Client: The target is an acyl dehydratase from Tepidamorphaceae.

Target sequence: MREAVEYRGPRLAVGEFEALVGCRIGASRWITVDQATIDTFADLTGDHQFIHVDPDRARATPFGTTIAHGFLTLSLMGGLATEIMPQLAGAKLSINYGFDRLRFVAPVRSGARVRSVLGLKALDTGRPDFIECLFDASLEIEDEAKPAIVADWRTRAYL

Starting minibinder: MSDDDDENEESKKLLKRLFKKFAKKILSAPGLSDEEKEKLIKKIKRFIKVMKKIMPNLTKSEIKENAKKFEKKVEKYIKKKK

The two are predicted to dock like this:
Amino acid sequence: MREAVEYRGPRLAVGEFEALVGCRIGASRWITVDQATIDTFADLTGDHQFIHVDPDRARATPFGTTIAHGFLTLSLMGGLATEIMPQLAGAKLSINYGFDRLRFVAPVRSGARVRSVLGLKALDTGRPDFIECLFDASLEIEDEAKPAIVADWRTRAYL
Amino acid sequence: MSDDDDENEESKKLLKRLFKKFAKKILSAPGLSDEEKEKLIKKIKRFIKVMKKIMPNLTKSEIKENAKKFEKKVEKYIKKKK
Repeated sequence: MREAVEYRGPRLAVGEFEALVGCRIGASRWITVDQATIDTFADLTGDHQFIHVDPDRARATPFGTTIAHGFLTLSLMGGLATEIMPQLAGAKLSINYGFDRLRFVAPVRSGARVRSVLGLKALDTGRPDFIECLFDASLEIEDEAKPAIVADWRTRAYL
Repeated sequence: MSDDDDENEESKKLLKRLFKKFAKKILSAPGLSDEEKEKLIKKIKRFIKVMKKIMPNLTKSEIKENAKKFEKKVEKYIKKKK
């Protein structure tokens, strides 16, 4: 049985969120995306394409190895972001509302290390029942110039 | 030796210098009323407060980058006022 974990980013008042617009928030720790993790996601989702689960066949591709599913990398970006995601003081819950833009830019090879990086791109405080954040989000790959993901990520914090 | 403690102290010193820099710029800006200066000083204080809260997740270089972005916003505001 898993214990629920709260977001670990700083608690901020609305005015502090406003001050953060246009700023980098931070980066999560690095994690390794190993083959066992990729295989588990393949089993969970039913996506067993050989580029993800068959190292021998993947060796012959331009990637040279198996690669993580794009959706696995997106899920990992979200999970890692909880380490740095700011929390609205007084909010009862926050939800993942969607993306204005999402691009899978570079493949994440089996064994590569990744981390989430966040900035705050925009903030909408015009609604009484929630505050909406637009994050400038990326999933970086260690020692690579191109990230795995770039995204404009919307969340809502409900009061 | 704790690299986190050393970097945290350097970041705190950086934030103090940034506050003085921004305050000096506002107080010396021509064409701003006392009321406008007060509003900008409040924005600076809020920015510094937020940087203190998130600095454990940032390098010193990243704090400087955030400060440059904030400084540009202040400069735009001053130019719009004259």

Consultant: All structures and effects of sequence changes discussed here are computed predictions, not measurements.

Client: With the starting binder as the template, how do Phe47Met, Lys53Glu and Leu58Phe affect the favourability of binding?

Consultant: It is predicted to fall sharply, and the mutant has no reliable bound position. In the template, Lys53 forms a salt bridge with target Glu16 and hydrogen-bonds to the target's Arg11 backbone. Glutamate would put like charges together, a plausible cause, though the other replacements may contribute.

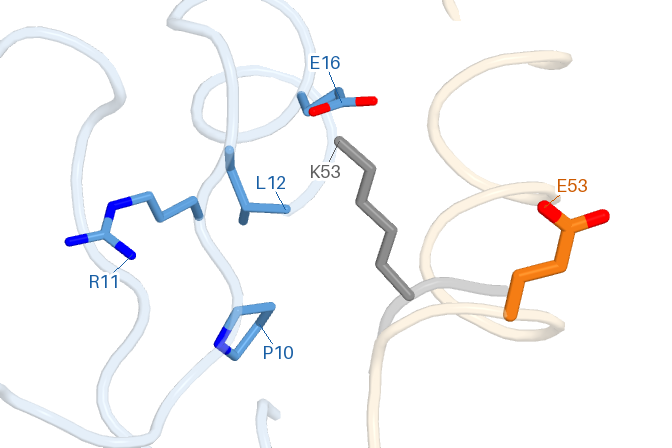
Lys53Glu near target Arg11, Leu12 and Glu16, with the old side chain gray, the new one orange and target residues blue. Each close-up shows one of several predicted models, with close polar atoms joined by dashes; the text counts only contacts that most of the models share.

Client: Would you rate Phe47His with Lys73Arg as positive, negative or null for affinity?

Consultant: Strongly negative, by prediction. Phe47 only grazes target Ala19 and Cys23, whereas histidine hydrogen-bonds to the Ala19 backbone. Arg73 keeps lysine's bond to the target's Val21 backbone. These contacts don't explain the loss.

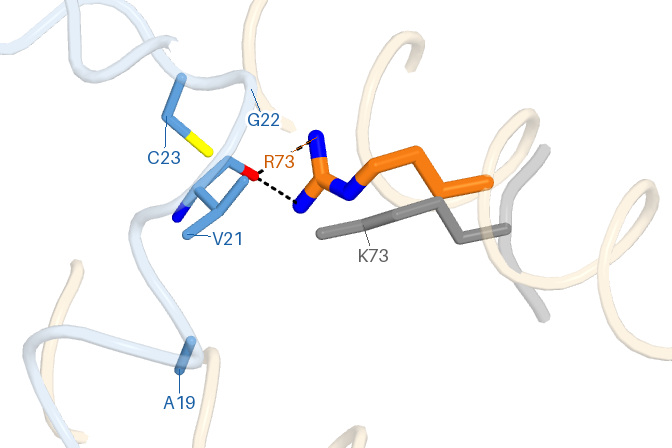
Lys73Arg near target Ala19, Val21 and Gly22.

Client: Do Val50Ala and Asn57Phe favour binding or disfavour it?

Consultant: They favour it in the prediction, so this mutant becomes the template. Ala50 retains valine's contacts with target Glu16 and Leu20, and binder Ile54 now reaches Leu20 too, perhaps because the smaller residue lets the second helix settle closer. Asn57 touched only target Ile84. Phenylalanine adds Pro10, Gly26 and a backbone-to-backbone hydrogen bond with Ala27. This mutant alone cannot apportion the credit.

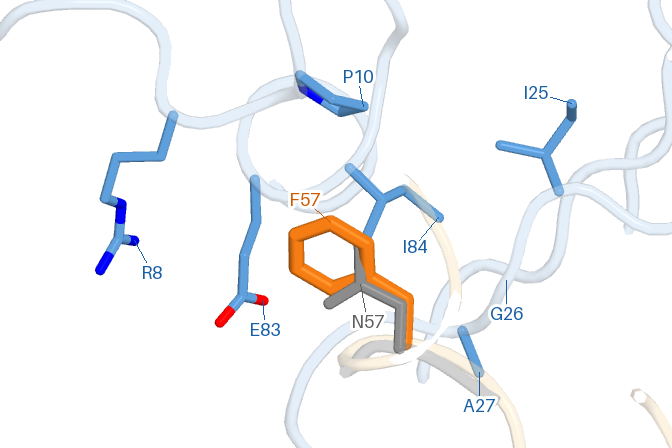
Asn57Phe among target Pro10, Gly26, Ala27 and Ile84.

Client: What happens to binding with Phe57Ile and Leu58Asn?

Consultant: Its predicted favourability goes down. Ile57 loses target Pro10 and the bond to Ala27. Leu58, in the loop after the second helix, rested against target Arg24 and Ile25, and asparagine hydrogen-bonds to them instead. Binder Ile54 also leaves Ile25. The new bonds may not repay the lost nonpolar contact.

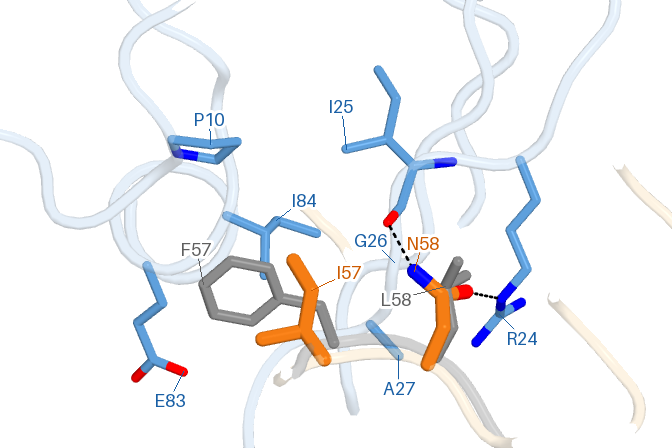
Phe57Ile and Leu58Asn beside target Arg24, Ile25, Gly26 and Ile84.

Client: How would you rate Phe47Asp, Lys49Phe and Lys53Arg?

Consultant: Most likely very negative for affinity. Arg53 preserves the salt bridge to target Glu16, but Phe49 cannot keep the one Lys49 made. Asp47 also places a charge against the target's nonpolar Ala19. Either could be costly.

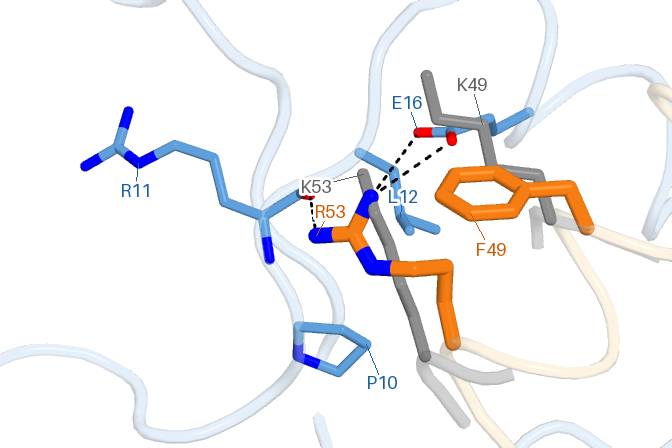
Lys53Arg and Lys49Phe near target Arg11, Leu12 and Glu16.

Client: Do Arg46Ile and Ala50Tyr help or hinder binding?

Consultant: They are predicted to hinder it severely, leaving no dependable model of the complex. Arg46 touched target Gly15, and Ala50 sat against Glu16 and Leu20. I suspect tyrosine is too large for that space, although its effect isn't isolated.

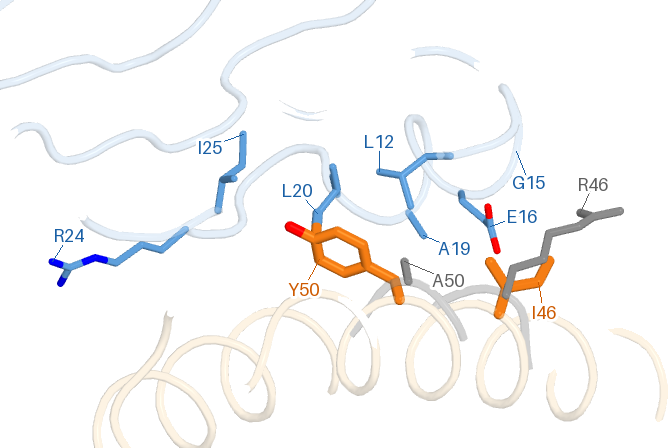
Ala50Tyr and Arg46Ile near target Gly15, Glu16 and Leu20.

Client: How does binding respond to Leu58Ala, Glu62Ser and Asn66Phe?

Consultant: It becomes much less favourable in the model. All three originally engaged target Arg24. Ala58 loses that contact, Ser62 gives up the salt bridge, and Phe66 trades a hydrogen bond to Arg24's backbone for contact with Leu20. Loosening that shared hold probably explains the drop.

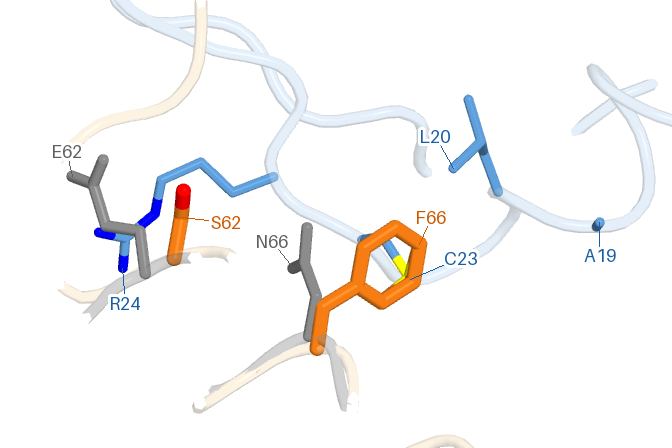
Asn66Phe and Glu62Ser near target Leu20, Cys23 and Arg24.

Client: Positive, negative or null for Lys69Leu with Lys73Arg?

Consultant: Null for affinity, most likely, so the template stays. Like lysine, Leu69 only brushes the target, at Gly22 and now Cys23. Arg73 bonds to the target backbone at Ala19 as well as Val21, without evident benefit. Since arginine is tolerated here, His47 looks the likelier culprit in the earlier pair.

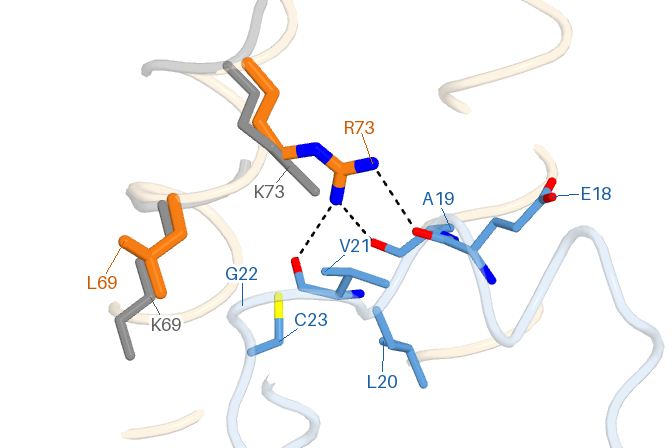
Lys73Arg and Lys69Leu near target Ala19, Val21, Gly22 and Cys23.

Client: Do Pro30Ser and Phe57Asn favour binding?

Consultant: They neither favour nor disfavour it, the prediction suggests. Binder position 30 has no persistent target contact either way. Asn57 keeps target Ile84 but loses Pro10, Gly26 and the Ala27 bond. Those contacts seem dispensable, which points to Val50Ala as the source of the earlier gain.

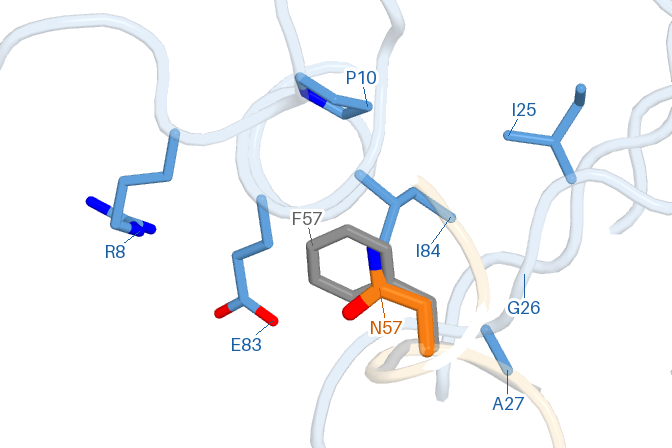
Phe57Asn among target Pro10, Gly26, Ala27 and Ile84.

Client: How is favourability affected by Phe47Tyr, Lys53Leu and Phe57Met?

Consultant: It is computed to drop steeply. Tyr47 skims the target much as phenylalanine did, and Met57 keeps target Pro10 and Ile84 while losing the Ala27 bond. Leu53 still touches Pro10 and Leu12, but cannot pair with Glu16 or bond to the Arg11 backbone. That loss is a likely contributor.

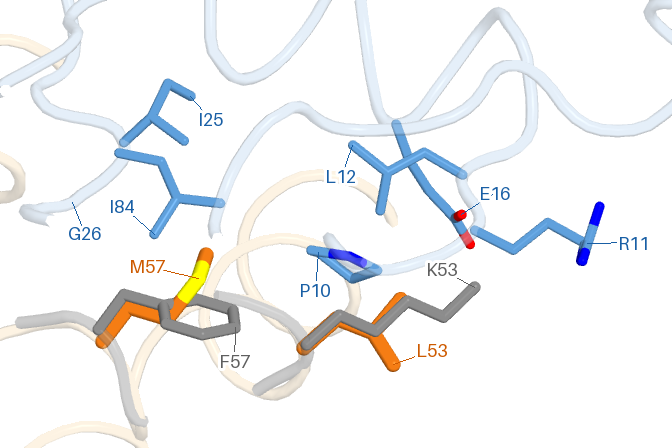
Phe57Met and Lys53Leu near target Pro10, Arg11, Glu16 and Ile84.

Client: What is your rating for Arg46Ala, Lys49Arg and Lys69Val?

Consultant: Positive for predicted affinity, and all three pass into the template. Ala46 touches target Glu16 where arginine touched Gly15, and Arg49 maintains the Glu16 salt bridge. Val69 rests on target Gly22 and Cys23, which lysine hardly reached, and binder Phe47 gains target Leu20. Shorter side chains at 46 and 69 may allow a closer fit, but no replacement is isolated.

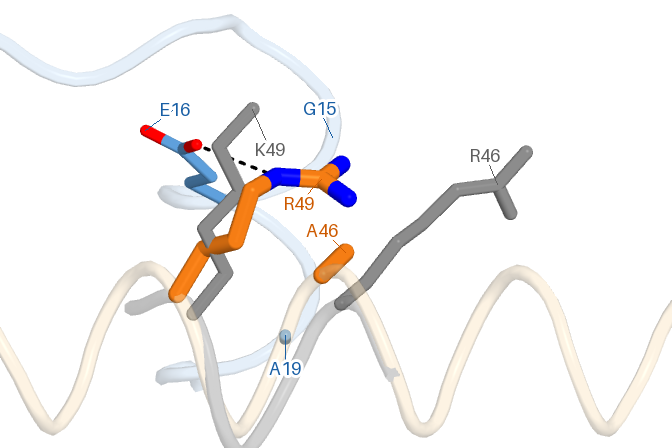
Arg46Ala and Lys49Arg beside target Gly15, Glu16 and Ala19.

Client: Do Lys43Arg, Ala50Leu and Phe57Tyr work for binding or against it?

Consultant: Heavily against it, in the model. Arg43 loses a faint contact with target Ala19, while Tyr57 adds a bond to the target's Arg8 backbone. Leu50 reaches target Leu12 and Ala19, but binder Ala46 loses Glu16 and Phe47 loses Ala19 and Leu20. Bulk at 50 may prop the helix away from the target.

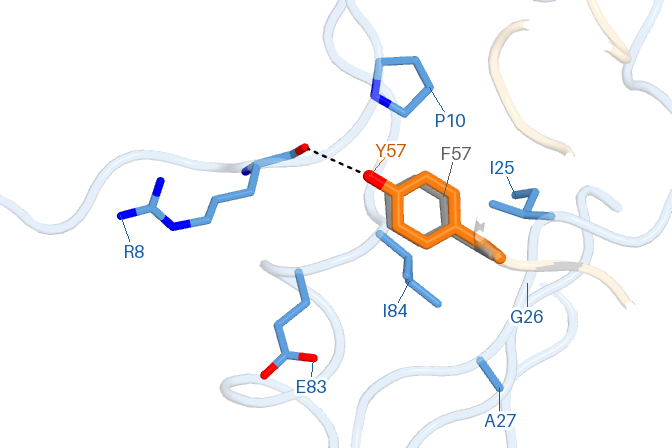
Phe57Tyr near target Arg8, Ala27 and Ile84.

Client: What do Phe57Met, Leu58Phe and Asn66Ser do to favourability?

Consultant: It is expected to go far down. Met57 retains only target Ile84, and Phe58 touches the same residues as leucine. Ser66 keeps target Cys23 but loses the bond to Arg24's backbone, perhaps because it is too short. Since position 57 has already shed contacts harmlessly, I suspect the other two more.

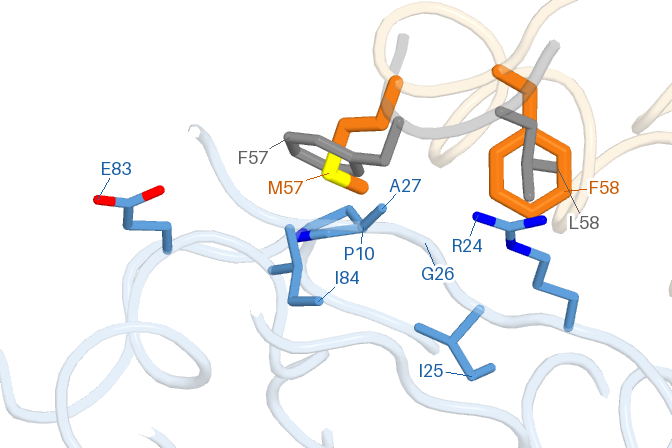
Phe57Met and Leu58Phe beside target Arg24, Ile25, Gly26 and Ile84.

Client: And your rating for Phe47Ala with Ile54Leu?

Consultant: Negative for affinity, most likely. Phe47 covered target Ala19 and Leu20, whereas alanine scarcely reaches Ala19. Leu54 keeps target Leu20 and Ile25 and gains Pro10, which binder Lys53 loses. Reduced cover over the nonpolar patch is a reasonable explanation.

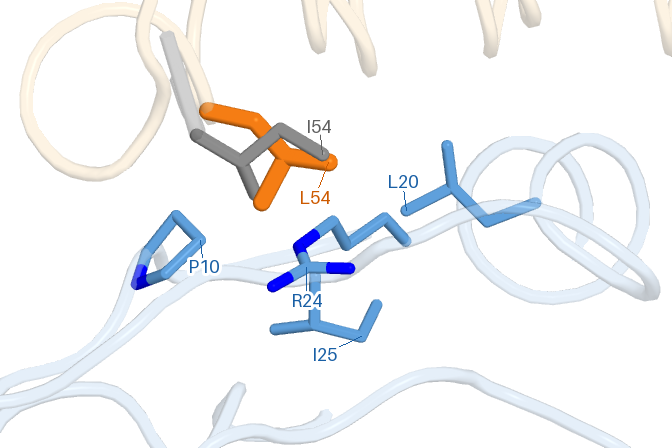
Ile54Leu among target Pro10, Leu20 and Ile25.

Client: Do Ala46Phe, Glu62Trp and Asn66Leu favour or disfavour binding?

Consultant: The prediction is that they disfavour it. Phe46 adds target Gly15, and Trp62 spreads over Arg24, Gly26, Ala27 and Val117. Binder Glu65 takes over the Arg24 salt bridge, but Leu66 cannot bond to that residue's backbone, and Phe47 loses target Leu20. The extra bulk apparently fails to compensate.

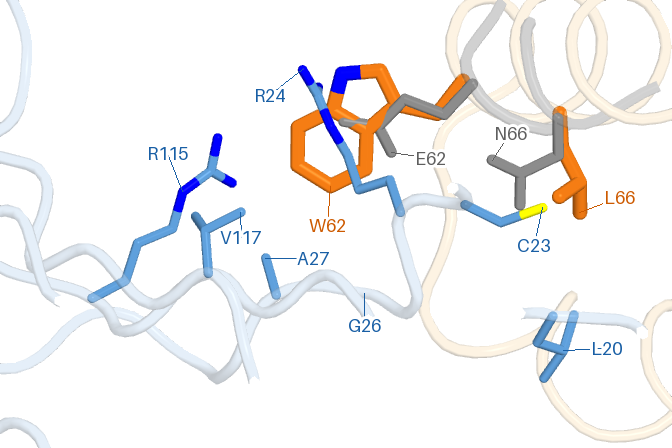
Glu62Trp and Asn66Leu near target Cys23, Arg24, Ala27 and Val117.

Client: How is binding affected by Leu27Asn, Phe57Asn and Val69Ile?

Consultant: It is essentially unaffected in the model, and the template stands. Binder position 27 makes no lasting target contact, and Ile69 matches valine on target Gly22 and Cys23. Asn57 again gives up target Gly26 and the Ala27 bond at no apparent cost.

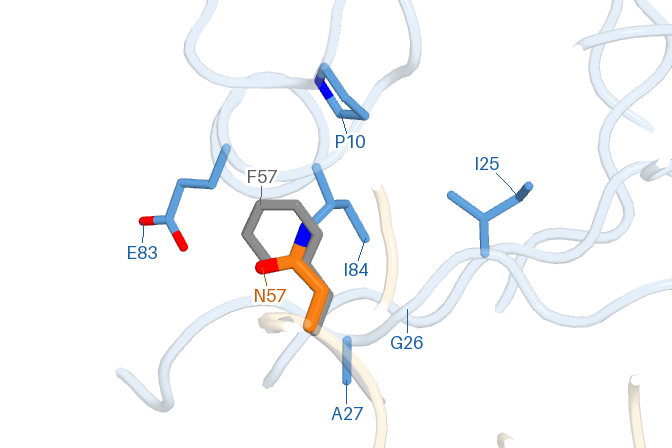
Phe57Asn near target Gly26, Ala27 and Ile84.

Client: Which design is best overall?

Consultant: The one carrying Arg46Ala, Lys49Arg, Val50Ala, Asn57Phe and Lys69Val. It is predicted to bind far better than the start, with a confidently modelled interface.

Final sequence: MSDDDDENEESKKLLKRLFKKFAKKILSAPGLSDEEKEKLIKKIKAFIRAMKKIMPFLTKSEIKENAKVFEKKVEKYIKKKK

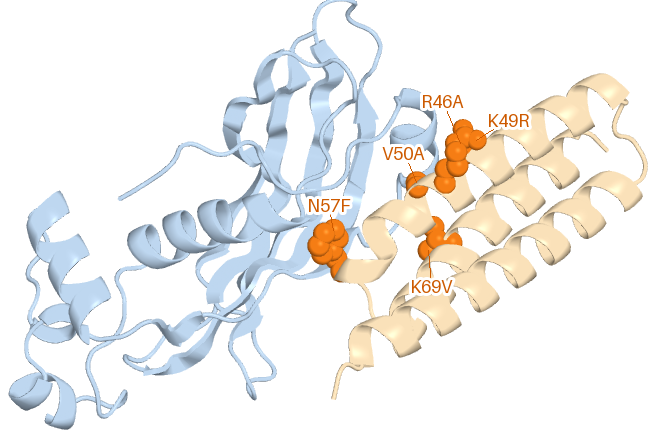
The final complex, with the target pale blue, the binder pale orange and side chains that differ from the start as orange spheres.

Client: What does this target want from a binder?

Consultant: The predictions favour positive side chains at binder positions 49 and 53 to pair with target Glu16, with Lys53 also bonding to the Arg11 backbone. They favour small alanine at 50, and perhaps 46, with Phe47 and Ile54 covering the nonpolar patch around target Leu20. Leu58, Glu62 and Asn66 hold target Arg24 through packing, a salt bridge and a backbone hydrogen bond.

The edges look more forgiving: phenylalanine or asparagine at 57, valine or isoleucine at 69, and lysine or arginine at 73. Avoid bulk at 50, loss of positive charge facing Glu16, and replacing Phe47, Leu58 or Asn66. Every mutant doing so fared worse, although each carried other replacements too.